Designing a minibinder for a LysR family transcriptional regulator

The target was a LysR family transcriptional regulator from a Betaproteobacteria bacterium.

Target sequence: MLDLRDLHCFVTVYEVAGFAKAAERLNTVQSNVSARIRRLEMQIGAPLFERLHRSIRPTAKGDTLYRYAKPVLENVSALEVAIKGKNAA

Starting binder sequence: SFEGPLRYVRRRVEELRAAAKEAAAKRDHAALEEILKQIKELNYEAIAINSTAQSVLLSEEEKQAVMNRLLADMAVLENIWQEIGDVLDADAN

A model of the two together, with the target as the first chain:
Amino acid sequence: MLDLRDLHCFVTVYEVAGFAKAAERLNTVQSNVSARIRRLEMQIGAPLFERLHRSIRPTAKGDTLYRYAKPVLENVSALEVAIKGKNAA
Amino acid sequence: SFEGPLRYVRRRVEELRAAAKEAAAKRDHAALEEILKQIKELNYEAIAINSTAQSVLLSEEEKQAVMNRLLADMAVLENIWQEIGDVLDADAN
């Protein structure tokens, strides 16, 4: 089963187009971001990003995962707000 | 058993690590670019090996062990990829 933390990491990498930028956004190190993405790739059975010389680009599978993962994460956030009274502090 | 494929991947990682160190010391950009291509191919091979392991009659523990060994090797490949990228970028700037 896909891990929600891995999905959040994936969506962040997708949106900021970089492992280092995603690590900053997530308050973690780049190696943790990379490990989470690789775990997803292994679970899905396909690469999600193409690693170019100094940049990354989503694969077709990466684009598909983003389309489905983004609403899932939004629903989880909404659930947390509804149950815990979480706010955007 | 998946010992054969898993040992193949580990051996390829060790070979690429050694080749990358040598090519980086020599600032051999053509060799470094070739190693980047081979890292990409080996990562795809690792994903494929895991996909095959997930599709056969293995326990969940055995499936997880295969995946964990491949993830460890891919983490080493990521480090090599990063190091090569740093060398190539330093020379391009």

Nothing was measured in a laboratory: all structures and effects on binding were computed predictions.

1. Consider I47Q. Relative to the starting design, the first incumbent, predicted affinity fell sharply. In the binder's second helix, Ile47 had rested against the target's Met42, Gly45, Ala46 and Pro47. With glutamine, no reliable binding arrangement emerged, suggesting that a polar amide suited this largely nonpolar patch poorly.

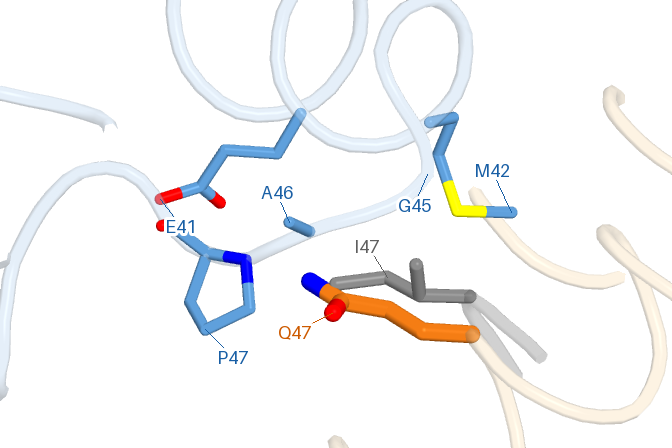
I47Q near target Met42, Gly45, Ala46 and Pro47, with the old side chain gray, the new one orange and target residues blue. Throughout, dashed lines are the polar contacts of just the one model drawn; the text follows the consensus of the predictions, so the two can differ.

2. L70V appeared detrimental to predicted binding. In the binder's third helix, valine still touched target Met42, as leucine had, and binder Trp81 gained contact with target Ile56. The shorter, beta-branched valine may have filled the space less well or supported the helix less effectively.

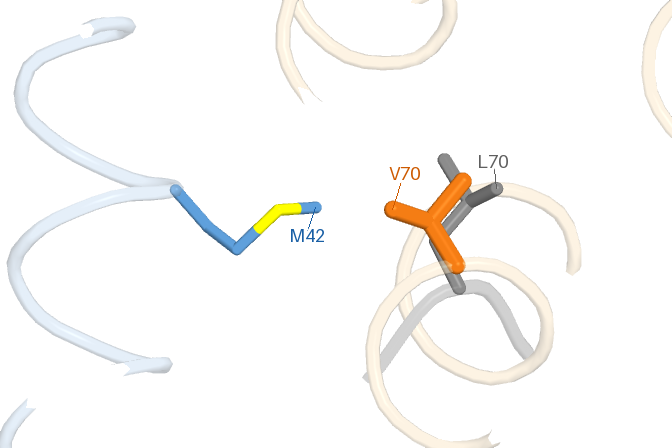
L70V beside target Met42.

3. In the modelled complex, the I47Y candidate bound less favorably than the incumbent. Tyrosine kept contact with the target's Met42, Ala46 and Pro47 and hydrogen-bonded to its Glu41, but lost Gly45. The new bond apparently did not repay the cost of fitting a ring into isoleucine's place.

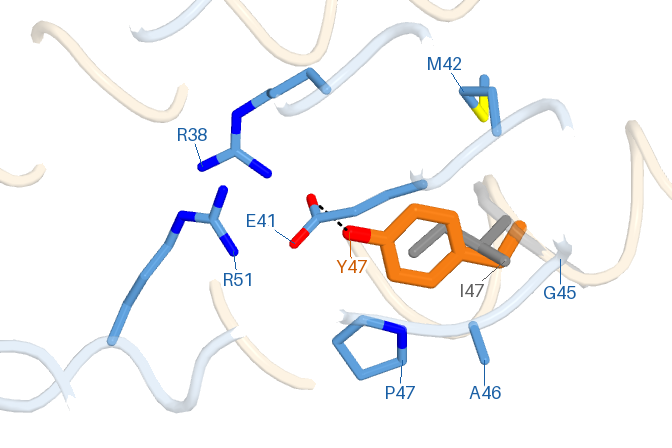
I47Y among target Glu41, Met42, Gly45, Ala46 and Pro47.

4. The E78S candidate's engagement with the target was predicted to fade. Glu78, in the binder's third helix, had formed salt bridges with target Arg38 and Arg51 and a hydrogen bond with target Ser34. Short, neutral serine only grazed Ser34 and Arg38, so lost charge and reach were plausible causes.

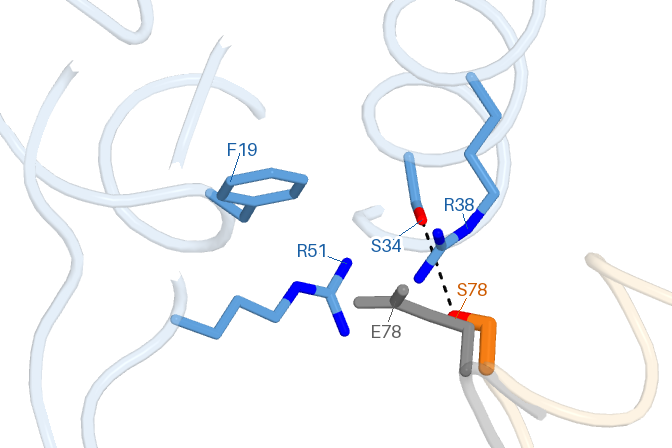
E78S with target Ser34, Arg38 and Arg51.

5. Consider L70Q with D89K. Relative to the incumbent, computed affinity was greatly lowered, and the binder could not be placed with confidence. Its Leu70 had touched target Met42, while its Asp89 had hydrogen-bonded to target His53 and paired with target Arg54. Polarity beside methionine or positive charge beside arginine could each have been responsible.

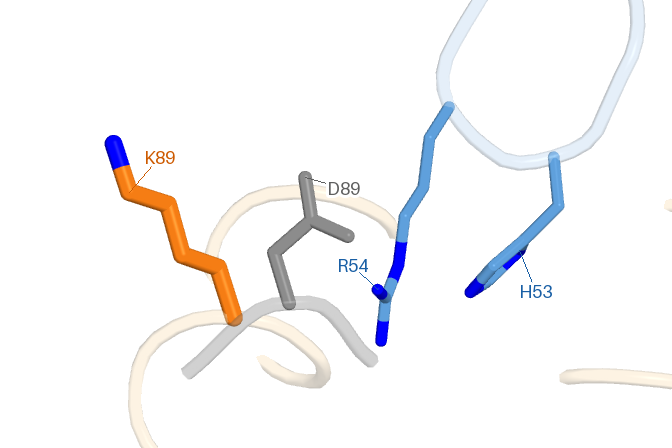
D89K beside target His53 and Arg54.

6. L71P appeared severely detrimental to modelled binding. Binder Leu71 had lain against target Arg38 and Met42, and the candidate yielded no dependable complex. Proline lacks the backbone hydrogen-bond donor that a helix needs, so it probably disturbed the third helix as well as removing leucine's packing.

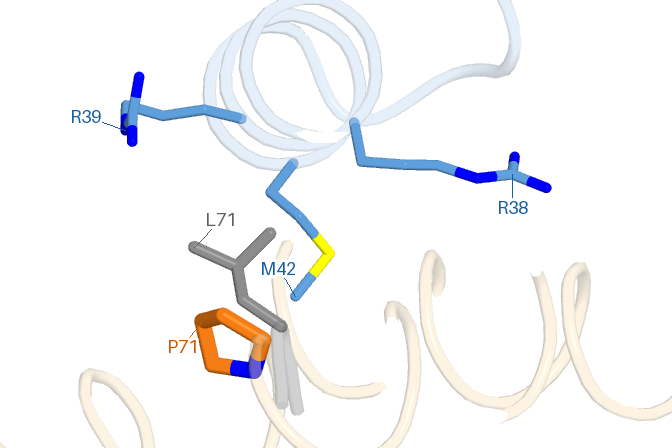
L71P laid onto the earlier design's pose, near target Arg38, Arg39 and Met42.

7. In the computed complex, the N43E candidate bound more favorably than the incumbent. Asn43, in the binder's second helix, had merely leaned on target Arg38, whereas glutamate formed salt bridges with target Arg38 and Arg51. This charge pairing seemingly outweighed the loss of binder Lys40's bridge to target Glu50 and binder Asp89's hydrogen bond to target His53. N43E was carried forward in the new incumbent.

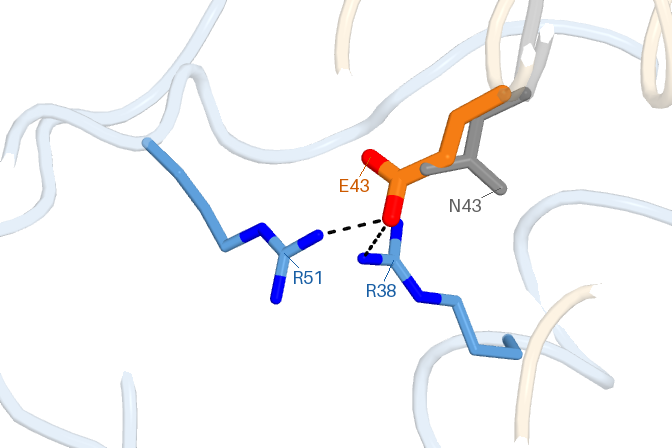
N43E with target Arg38 and Arg51.

8. With E43A and Y44E together, engagement was predicted to remain steady. Alanine gave up the arginine bridges and only brushed target Arg38, while binder Glu44 touched target Pro47 as tyrosine had. Binder Trp81 gained contacts with the target's Phe19, Ile56 and Leu52 backbone. These, or the relocated negative charge, may have offset the loss. Neither replacement was kept.

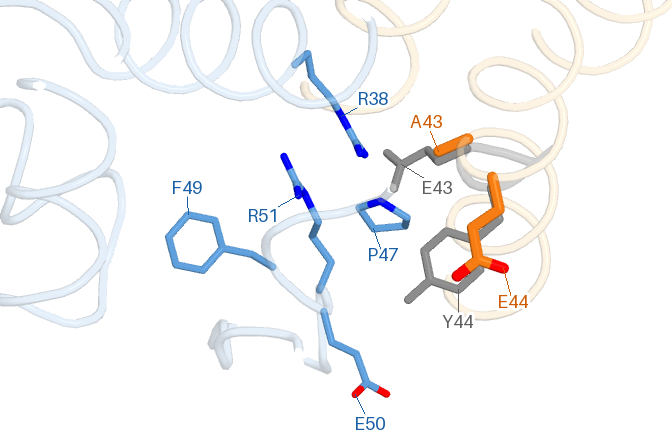
E43A and Y44E near target Arg38, Pro47 and Arg51.

9. Consider G85V. Predicted affinity was neither appreciably raised nor lowered. Gly85, in the binder's third helix, had made no consistent target contact. Valine reached target His53, while binder Ile47 lost touch with target Glu41. The added contact brought no evident net benefit, and the incumbent stayed.

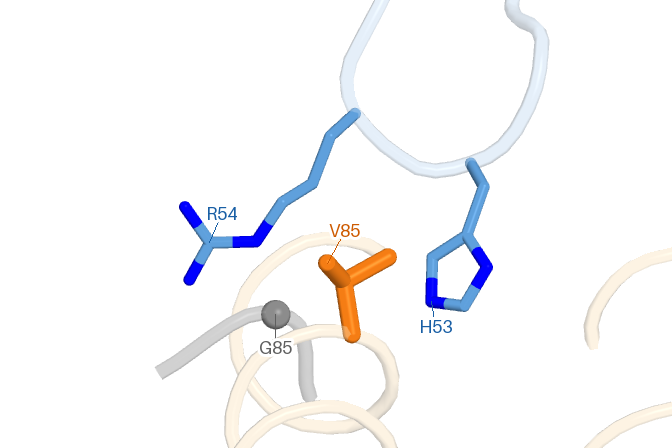
G85V near target His53 and Arg54.

10. Y44H with D89E appeared inconsequential for predicted binding. Histidine preserved the contact with target Pro47, and glutamate preserved the salt bridge with target Arg54, though not the packing against it. Exchanging ring for ring and acid for acid probably conserved what mattered. Neither replacement was retained.

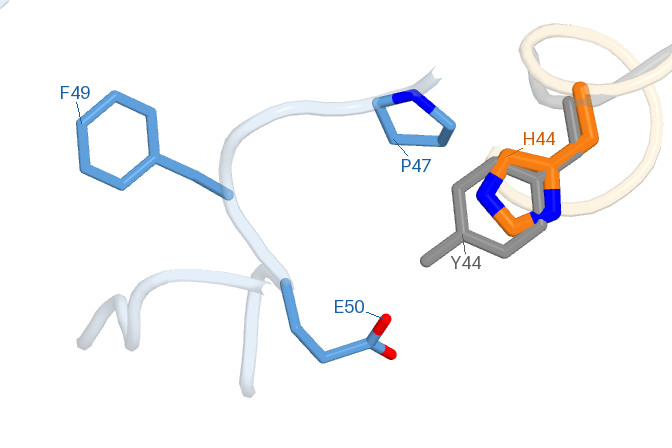
Y44H with target Pro47, Phe49 and Glu50.

11. In the modelled complex, the I47W candidate bound far less favorably than the incumbent. Tryptophan touched the target's Glu41, Met42, Ala46 and Pro47 but no longer Gly45, and binder Glu43 lost its bridge to target Arg51. As with tyrosine, the ring may have been too bulky, here enough to disturb a neighboring interaction.

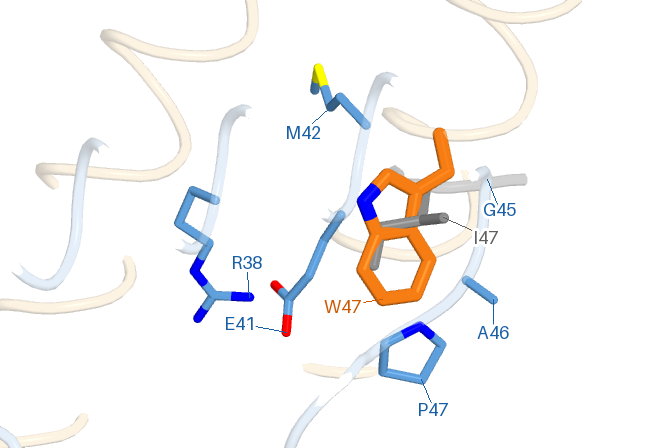
I47W among target Glu41, Met42, Gly45, Ala46 and Pro47.

12. The E43K candidate's engagement was expected to weaken. Lysine traded the bridges to target Arg38 and Arg51 for one to target Glu41. Although it found a partner, it also brought positive charge close to the arginines, which likely made the trade unfavorable.

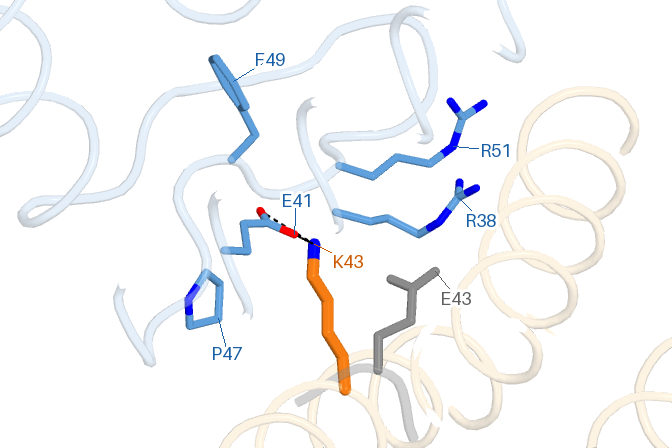
E43K with target Arg38, Glu41 and Arg51.

13. Consider L70F with E78S. Computed affinity dropped far below the incumbent's, and no trustworthy arrangement was found. Binder Leu70 had contacted target Met42, and binder Glu78 had bridged target Arg38 and Arg51. E78S alone had already been unfavorable. Phenylalanine may have added crowding, but it was never tried separately.

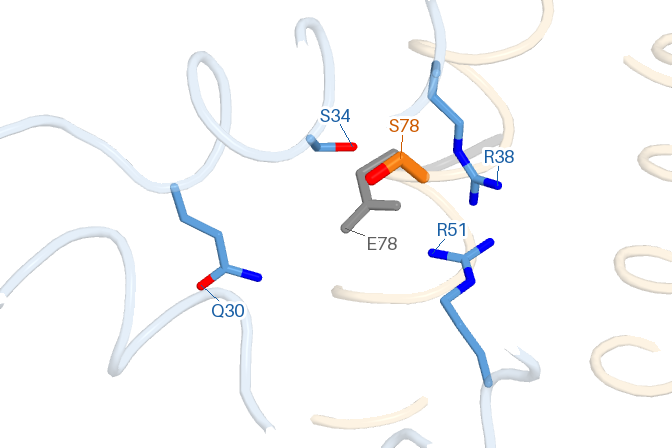
E78S laid onto the earlier design's pose, near target Ser34, Arg38 and Arg51.

14. A46T with I47L appeared detrimental to modelled binding. At binder position 46, threonine scarcely reached target Met42, like alanine before it. Leucine gained target Met42 but lost target Gly45, while the binder's Met74 and Glu78 lost their packing against target Met42 and Ser34, respectively. A subtle change of shape may have shifted the fit, though neither replacement could be blamed alone.

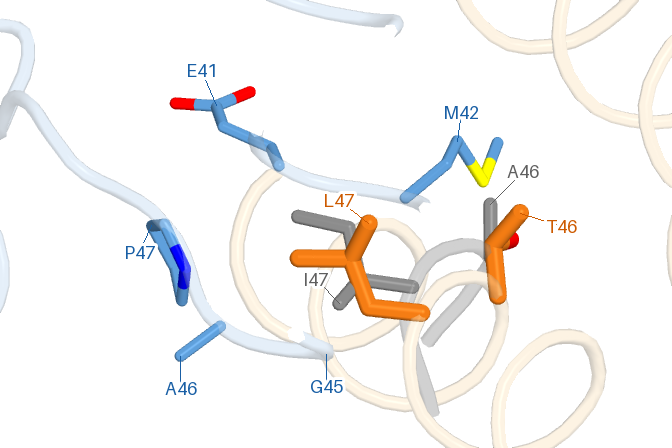
A46T and I47L near target Met42, Gly45 and Pro47.

15. In the computed complex, the E78D candidate bound more favorably than the incumbent. Aspartate retained the bridge to target Arg38 but lost glutamate's contacts with target Arg51 and Ser34. Unlike serine, it preserved the negative charge, yet the contacts did not explain the gain. E78D joined N43E in the new incumbent.

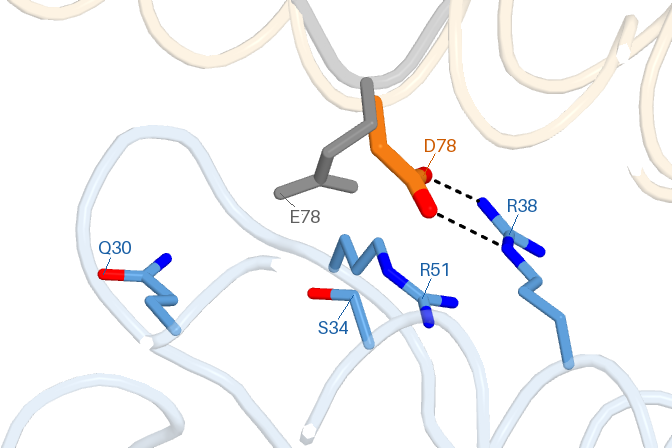
E78D with target Ser34, Arg38 and Arg51.

16. The Y44H candidate's engagement was predicted to hold steady. Histidine again took over tyrosine's contact with target Pro47. Binder Asp78 gained contact with target Ser34, and binder Trp81 with the target's Phe19 and Leu52 backbone, without clear benefit. Position 44 seemed tolerant, and the incumbent kept tyrosine.

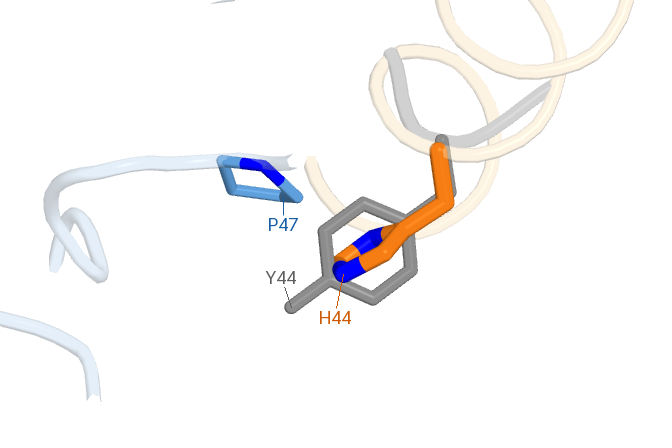
Y44H beside target Pro47.

17. Consider N50L. Relative to the incumbent, predicted affinity was greatly lowered. Asn50, in the binder's second helix, had both touched target Met42 and hydrogen-bonded to its backbone. Leucine kept the contact, but its side chain could not make that bond, which was therefore probably an important anchor.

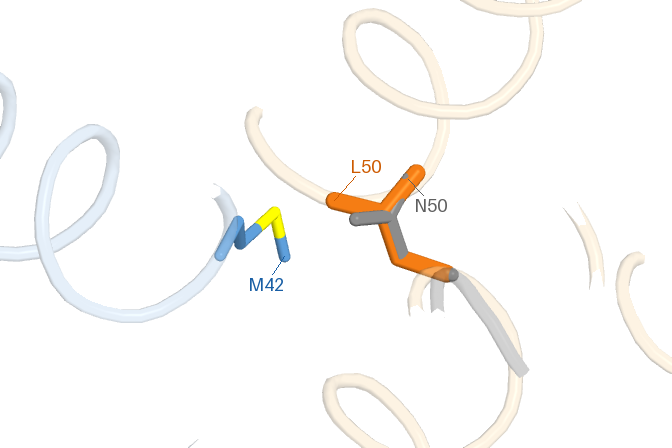
N50L beside target Met42.

18. K40Q with D78E appeared beneficial to predicted binding. In the binder's second helix, Gln40 hydrogen-bonded to the backbone of target Arg51, as lysine had. The restored Glu78 bridged to target Arg51 instead of Arg38 and hydrogen-bonded to target Gln30 and Ser34. Binder Gln82 gained contact with target Gln30, while binder Leu88 left target His53. This candidate became the incumbent. It differed from candidate 7 only by K40Q, suggesting that glutamine helped when Glu78 was present, perhaps by removing positive charge near Arg51.

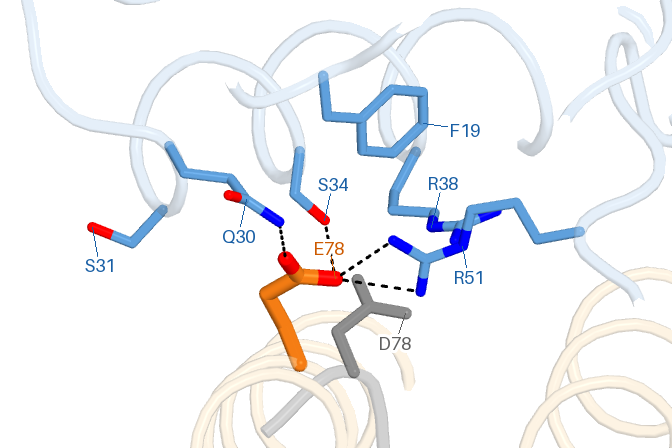
D78E with target Gln30, Ser34, Arg38 and Arg51.

19. When modelled with the target, the candidate carrying E43P and E78K bound far less favorably than the incumbent, with no convincing placement. Both binder glutamates had paired with target arginines. Proline may have distorted the second helix and lysine may have been repelled, but their effects were not separated.

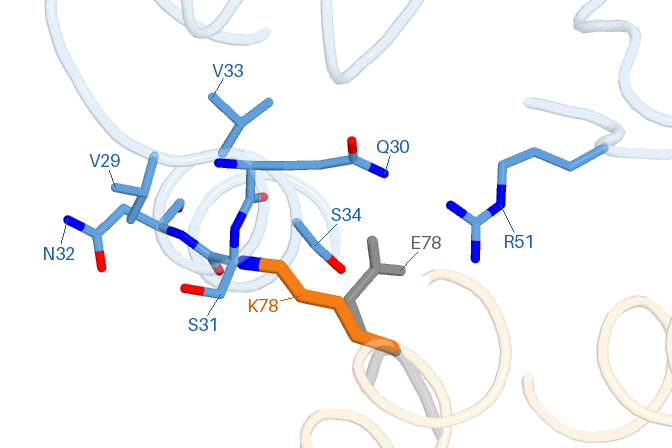
E78K laid onto the earlier design's pose, near target Gln30, Ser34 and Arg51.

The best design overall was candidate 18. It differed from the start by K40Q and N43E, had a confidently modelled interface, and was predicted to bind far better than the starting design.

Final binder sequence: SFEGPLRYVRRRVEELRAAAKEAAAKRDHAALEEILKQIQELEYEAIAINSTAQSVLLSEEEKQAVMNRLLADMAVLENIWQEIGDVLDADAN

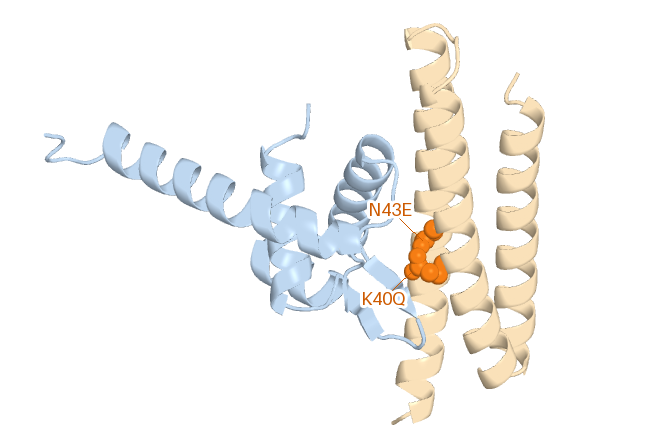
The final complex, with the target pale blue, the binder pale orange and the K40Q and N43E side chains as orange spheres.

The predictions favored a binder that met the target's Arg38 and Arg51 with negative charge. That meant glutamate at binder position 43 and an acid at 78, with neutral glutamine at 40. Aspartate at 78 outperformed glutamate alongside Lys40, but was never tried with Gln40. Either acid at binder position 89 maintained the bridge to target Arg54.

Around the target's Met42 to Pro47 stretch, the predictions favored closely fitting nonpolar side chains: isoleucine at binder position 47 and leucines at 70 and 71, accompanied by the unvaried Met67 and Met74. They also favored binder Asn50, with its hydrogen bond to the target's backbone. Binder positions 44 and 85 tolerated the replacements tried. The choices to avoid were aromatic or polar residues at 47, valine at 70, leucine at 50, serine at 78, positive charge facing the arginines, and proline within the contacting helices.